# Tuning a minibinder against a metallo-beta-lactamase domain protein

The target is metallo-beta-lactamase domain-containing protein 1, from Methanococcales: MLRLIYEGKLLRRGMKILEAASSVTFIETGSHRIVVDTSSQDKRDRILKGLERLGLSPRDIDVVINTHSHWDHLGNNDLFKDTEIINYENYRSLKDREIEILETPGHTWDSISVIHGNYIVVGDAVPLRDNVVKEVAPGVNVNRELALKTLKMIKSLEKHIVTGHDGIFYNNKR

The starting binder has 63 residues: QYYEEEISEVFQKFYKKYQKKFEKFMKKHGKGFSDEEQKRLLIRFQNQAFKEFRKENGLYAFA

Computed backbone of the complex, before any changes:
Amino acid sequence: MLRLIYEGKLLRRGMKILEAASSVTFIETGSHRIVVDTSSQDKRDRILKGLERLGLSPRDIDVVINTHSHWDHLGNNDLFKDTEIINYENYRSLKDREIEILETPGHTWDSISVIHGNYIVVGDAVPLRDNVVKEVAPGVNVNRELALKTLKMIKSLEKHIVTGHDGIFYNNKR
Amino acid sequence: QYYEEEISEVFQKFYKKYQKKFEKFMKKHGKGFSDEEQKRLLIRFQNQAFKEFRKENGLYAFA
Repeated sequence: MLRLIYEGKLLRRGMKILEAASSVTFIETGSHRIVVDTSSQDKRDRILKGLERLGLSPRDIDVVINTHSHWDHLGNNDLFKDTEIINYENYRSLKDREIEILETPGHTWDSISVIHGNYIVVGDAVPLRDNVVKEVAPGVNVNRELALKTLKMIKSLEKHIVTGHDGIFYNNKR
Repeated sequence: QYYEEEISEVFQKFYKKYQKKFEKFMKKHGKGFSDEEQKRLLIRFQNQAFKEFRKENGLYAFA
């Protein structure tokens, strides 16, 4: 079961970014309760209320997965003080048959994505739904060709895409 | 969208400075580094570039 706790936000004025906060995704498997990314620090209450609507507190979360190490994706990791934190460096240690983790470089060298069922949580490998629609790499990237290759690979999976900042892009093909 | 392409041009011009710093560091000190050590260092230079880009372009509180 996958629930979007927070859809994320990216607000711009021309070239200036006025607000950026990652999406926050809850995943429950037969083995784990997982949060993927914890957004920016100012979204703390949104996360707490989203968990509360599910009948949960931060202590009920077994695993936090960070798609990459940017501040607006890990800003509330401290809510989960006794929880295992999974990232690029240690993701192979997660043992859950309902979860597959892919390396999805381009936005950063150390970006990862999380597959659960018909969903993939991609962080800033796909920051906005428009990146899918227009097939445009994220503008902030360490290698544009690699970021575009990663985007195309993600699209080829034909899954629903939980974007970094712009909710879910639903794949009608399922 | 045109915002992504414009930001890409601005960021890539900015990021190239850090790529050159990484290349210079590896030329001087990179003998004997494993592929994993090189990648960790590359990630460190990447993170510094993102930090400075945010600082100069108006929002320092996000990624």

The site consists largely of target loops. The binder's first helix lies against R12–M15 and P138–V142, its second against H70, Y88 and T108–D110, and its tail against I17. Nothing here is measured in a lab: every structure and outcome is computed.

## Step 1: Y15→M and L59→F

With Y15→M and L59→F, predicted binding holds steady against the starting design. M15, in the binder's first helix, still rests on target V142, and F59 in the tail still meets target I17. Both contacts seem to tolerate another hydrophobic side chain. The starting design remains the current lead.

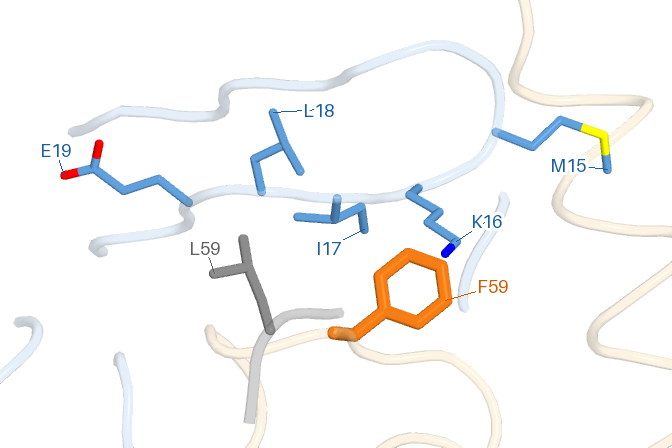
L59→F near target I17 and L18, with the old side chain gray, the new one orange and target residues blue. Each close-up shows one of several predicted models, with close polar atoms joined by dashes; the text counts only contacts that most of the models share.

## Step 2: E6→D and I43→T

The predicted effect of E6→D and I43→T is detrimental. In the current lead, E6 lies against target M15, and I43, in the second helix, against target D110. Both replacements offer less nonpolar surface, which may matter, but the variant's placement is too uncertain to tell.

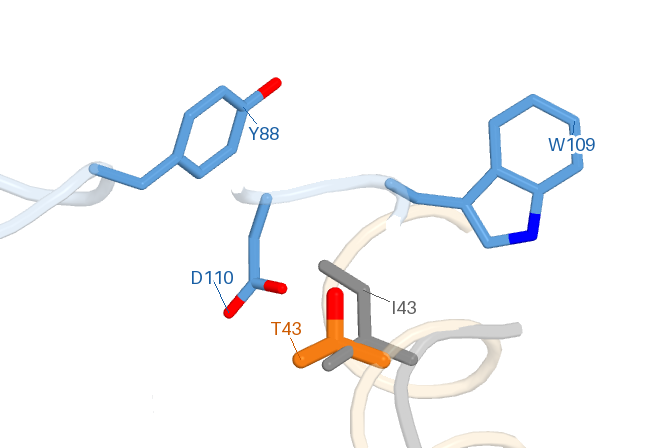
I43→T beside target Y88, W109 and D110.

## Step 3: Q19→E and A63→V

The Q19→E, A63→V variant is expected to bind about as well as the current lead. Binder position 19 only grazes target V142 either way, and the terminal position 63 finds no lasting partner, so the interface probably hardly notices.

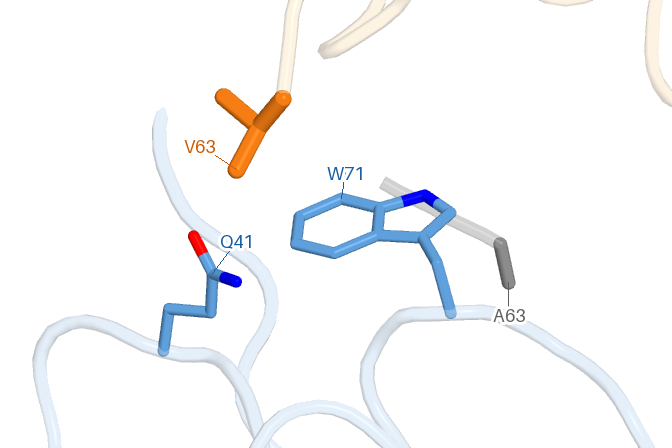
A63→V with target Q41 and W71, the old binder laid onto the new pose.

## Step 4: E4→R and Q46→Y

E4→R with Q46→Y comes out as strongly affinity-reducing in the prediction, leaving no reliable pose. Binder E4 normally forms a salt bridge with target R12 and a hydrogen bond to the G139 backbone, while Q46 hydrogen-bonds to target D110 and the W109 backbone. Arginine would face a like charge, and tyrosine may be too bulky to replace the amide. Either could be responsible.

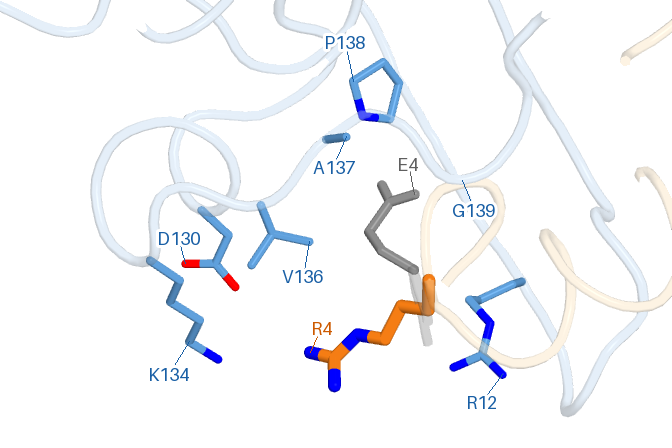
E4→R near target R12 and V136–G139.

## Step 5: E4→Q and N47→G

With E4→Q and N47→G in place, the target is predicted to be engaged less well, and the binder cannot be placed with confidence. Glutamine keeps glutamate's reach but lacks the charge to pair with target R12. Binder N47 only brushes target S69, although glycine there could destabilize the second helix.

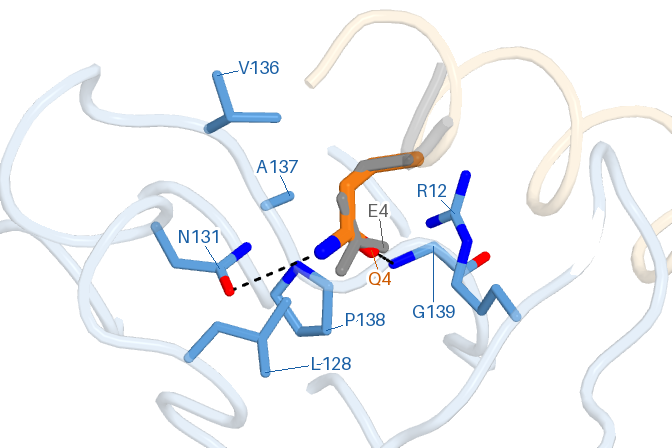
E4→Q near target R12, N131 and V136–G139.

## Step 6: K39→F and N57→Y

In the K39→F, N57→Y variant, the binder's modelled hold on the target is far stronger. Both substitutions sit in the second helix. K39 touches and hydrogen-bonds to target Y88, whereas F39 gives up that bond and spreads across Y88, W109 and D110. N57 scarcely reaches target K16 and I17, whereas Y57 lies on target M15 and forms a backbone-to-backbone hydrogen bond with I17.

Elsewhere, binder E4 picks up target N131 and V136, and R40 reaches E89, while Q46 and F50 shed some packing. The new rings plausibly secure both ends of the helix, though their contributions cannot be separated. This becomes the current lead.

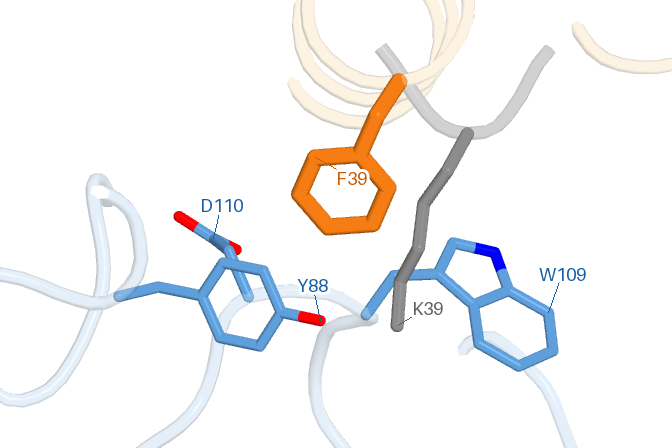
K39→F beside target Y88, W109 and D110.

## Step 7: F11→Y and F62→Q

With F11→Y and F62→Q, predicted binding improves further. Y11, in the first helix, covers target V140 and N141 just as phenylalanine does, and Q62 in the tail loses a glancing contact with target W71. Binder E5 gains a salt bridge with target R144, while E4 loses packing on G139. The new bridge may help, but contacts at the substituted positions do not explain the gain. Both substitutions are carried forward.

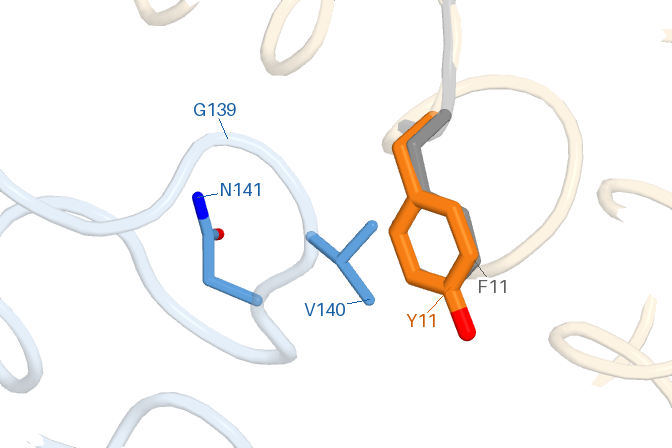
F11→Y beside target G139, V140 and N141.

## Step 8: S8→L and L42→M

The computed effect of S8→L and L42→M is strongly detrimental. In the current lead, S8 sits against target G139 and hydrogen-bonds to N141. Leucine does neither and touches R144 instead, and binder Y11 also loses N141. M42 keeps leucine's contact with target W109, although neighbouring I43 loses its own. Crowding at position 8 is a plausible cause, but it is not isolated.

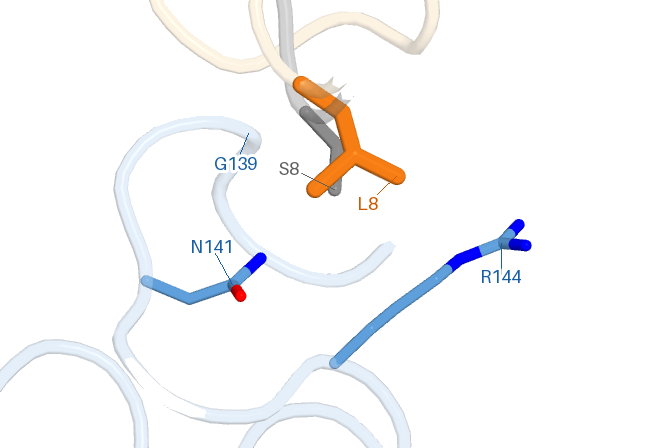
S8→L with target G139, N141 and R144.

## Step 9: Q1→L and I7→V

The Q1→L, I7→V variant is expected to bind about the same. Q1 hardly reaches target K134, while L1 settles against D130, N131 and V136. The shorter V7 keeps target M15 and G139 but loses R12. These changes may cancel, or both may be minor, and the current lead stays.

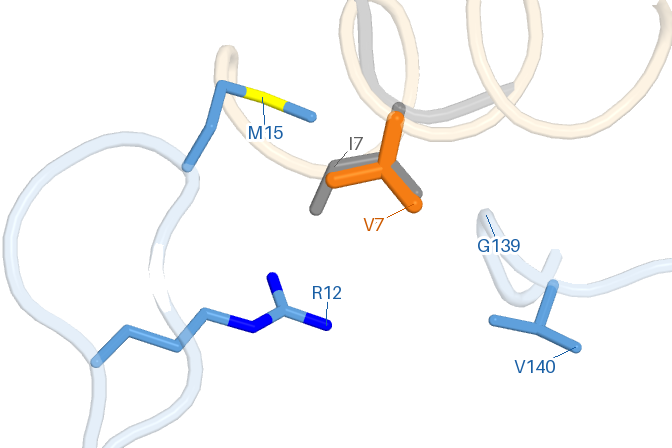
I7→V among target R12, M15, G139 and V140.

## Step 10: E4→D and S8→V

E4→D with S8→V is predicted to reduce affinity. D4 retains the salt bridge with target R12 but loses the hydrogen bonds to N131 and G139 and the packing on V136 and P138. V8 still touches G139 but has no hydroxyl for N141. Alongside the earlier variants, this suggests that position 4 needs length as well as charge, and position 8 a small polar group.

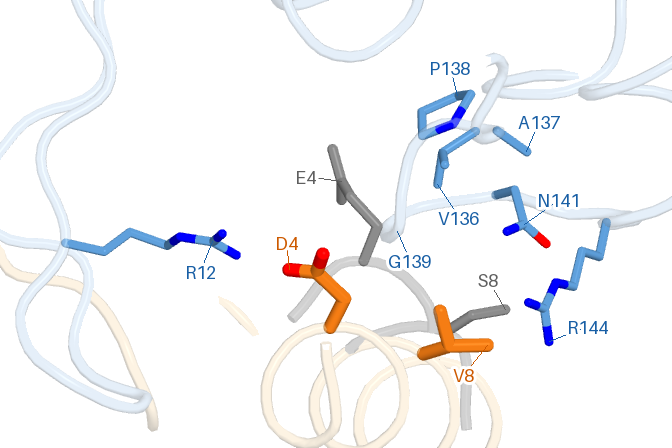
E4→D and S8→V with target R12, V136–G139, N141 and R144.

## Step 11: K51→L and Y60→F

With K51→L and Y60→F in place, the target is engaged about as well in the model. K51 in the second helix and Y60 in the tail both lean on target W71, and neither replacement keeps a stable contact. Those interactions therefore look dispensable. Neither substitution is kept.

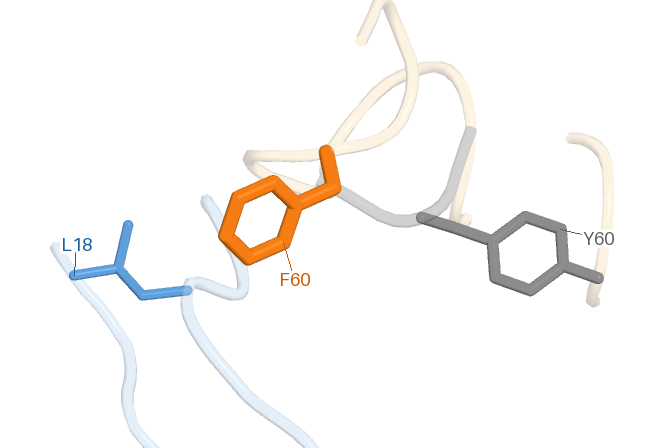
Y60→F with target L18, the old binder laid onto the new pose.

## Step 12: R40→N and N47→S

In the R40→N, N47→S variant, the predicted hold is weaker. In the current lead, R40 forms a salt bridge with target E89, and N47 now hydrogen-bonds to target S69. Both shorter replacements only skim their partners, so the second helix probably suffers from losing these polar links.

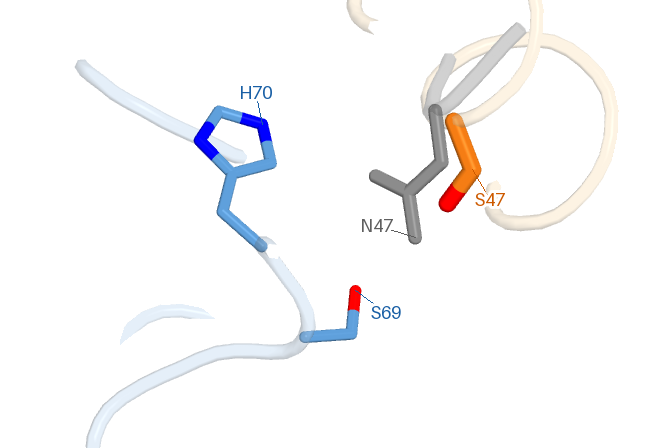
N47→S beside target S69 and H70.

## Step 13: Y11→N and G58→I

With Y11→N and G58→I, predicted binding deteriorates sharply, and no dependable pose emerges. Asparagine removes the ring covering target V140 and N141. Binder G58 has little contact with target I17, but it lies just after the second helix, where a branched residue could strain the turn. Both explanations are tentative.

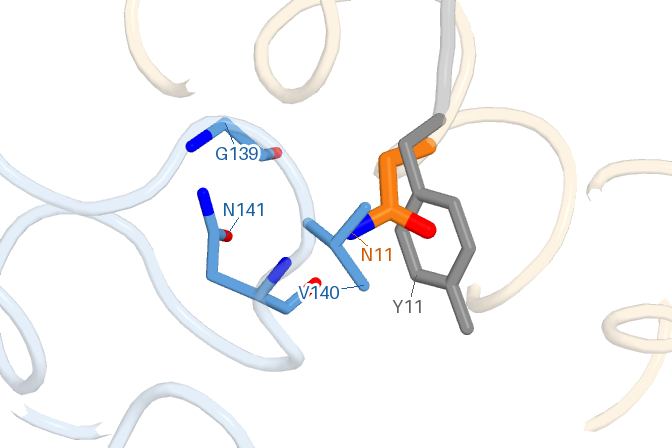
Y11→N with target G139–N141, the variant laid onto the earlier design's pose.

## Step 14: Y11→V and L42→T

The modelled effect of Y11→V and L42→T is severely detrimental. V11 keeps target V140 but loses N141, and T42 hardly reaches W109. Binder F50 trades target W71 for N141 and V142, and R54 loses I17. Shrinking both side chains apparently leaves the interface underfilled.

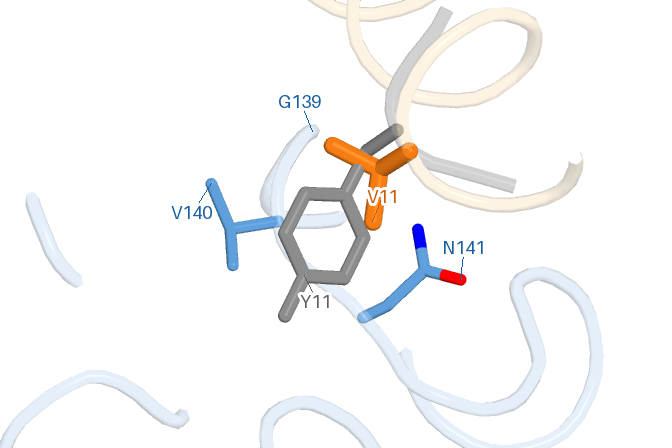
Y11→V beside target G139, V140 and N141.

## Step 15: E5→P and R40→Y

The E5→P, R40→Y variant is expected to bind worse. P5 loses glutamate's salt bridge with target R144 and may disturb the first helix. Y40 makes only fleeting contact with target E89, suggesting that bulk cannot stand in for arginine's charge.

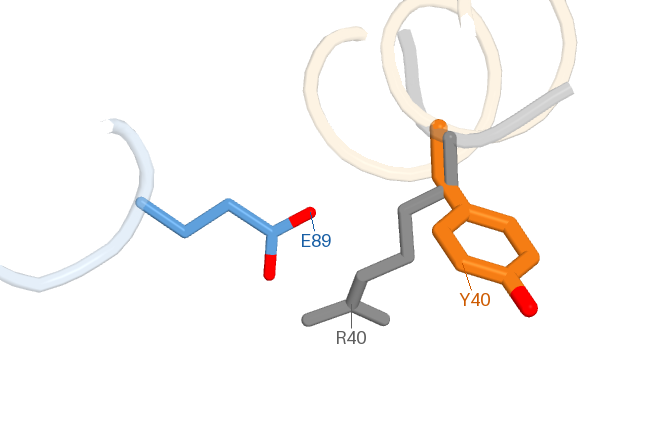
R40→Y beside target E89.

## Step 16: R40→E and F53→L

R40→E with F53→L is predicted to reduce affinity greatly. E40 puts a negative charge close to target E89, and L53, in the second helix, largely loses phenylalanine's contact with target V140. The E5 salt bridge and S8 hydrogen bond also disappear. Repulsion probably contributes, though the lost packing may matter too.

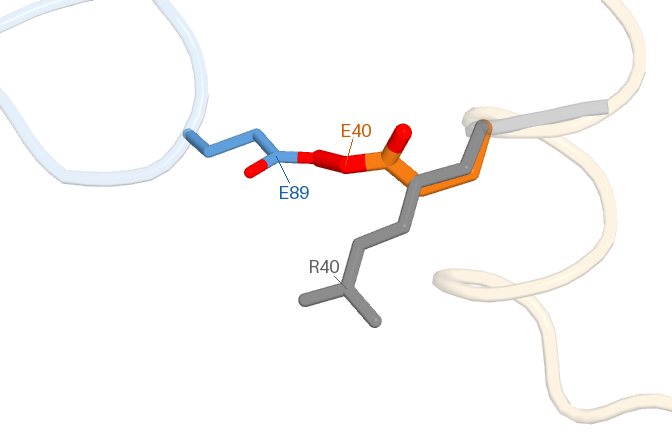
R40→E beside target E89.

## What this target wants

The best design comes from step 7 and carries F11→Y, K39→F, N57→Y and F62→Q. Its modelled interface is confident, and its predicted binding is far better than at the start.

Its sequence is: QYYEEEISEVYQKFYKKYQKKFEKFMKKHGKGFSDEEQFRLLIRFQNQAFKEFRKEYGLYAQA

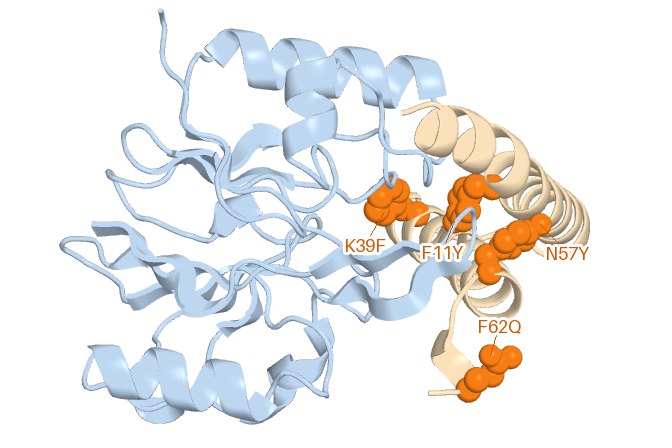
The whole final complex, with the target pale blue, the binder pale orange and side chains that differ from the start as orange spheres.

Because substitutions come in pairs, preferences at single positions remain inferences. The predictions favor aromatic residues at binder position 39, against target Y88 and W109, and at 57, against M15. They also favor rings at 11 and 53, around target V140, and retaining L42 and I43 against W109.

The favored polar contacts are a full-length glutamate at binder position 4 for target R12, glutamate at 5 for R144, and arginine at 40 for E89. Binder S8, Q46 and N47 supply hydrogen bonds to target N141, D110 and S69, respectively.

Positions 1, 7, 15, 19, 51, 59, 60 and 63 appear to tolerate the replacements tried. The predictions argue against charge reversal at 4 or 40, bulk at 8 or 46, small residues at 11, and possibly substitutions that disturb the helices or the turn at G58.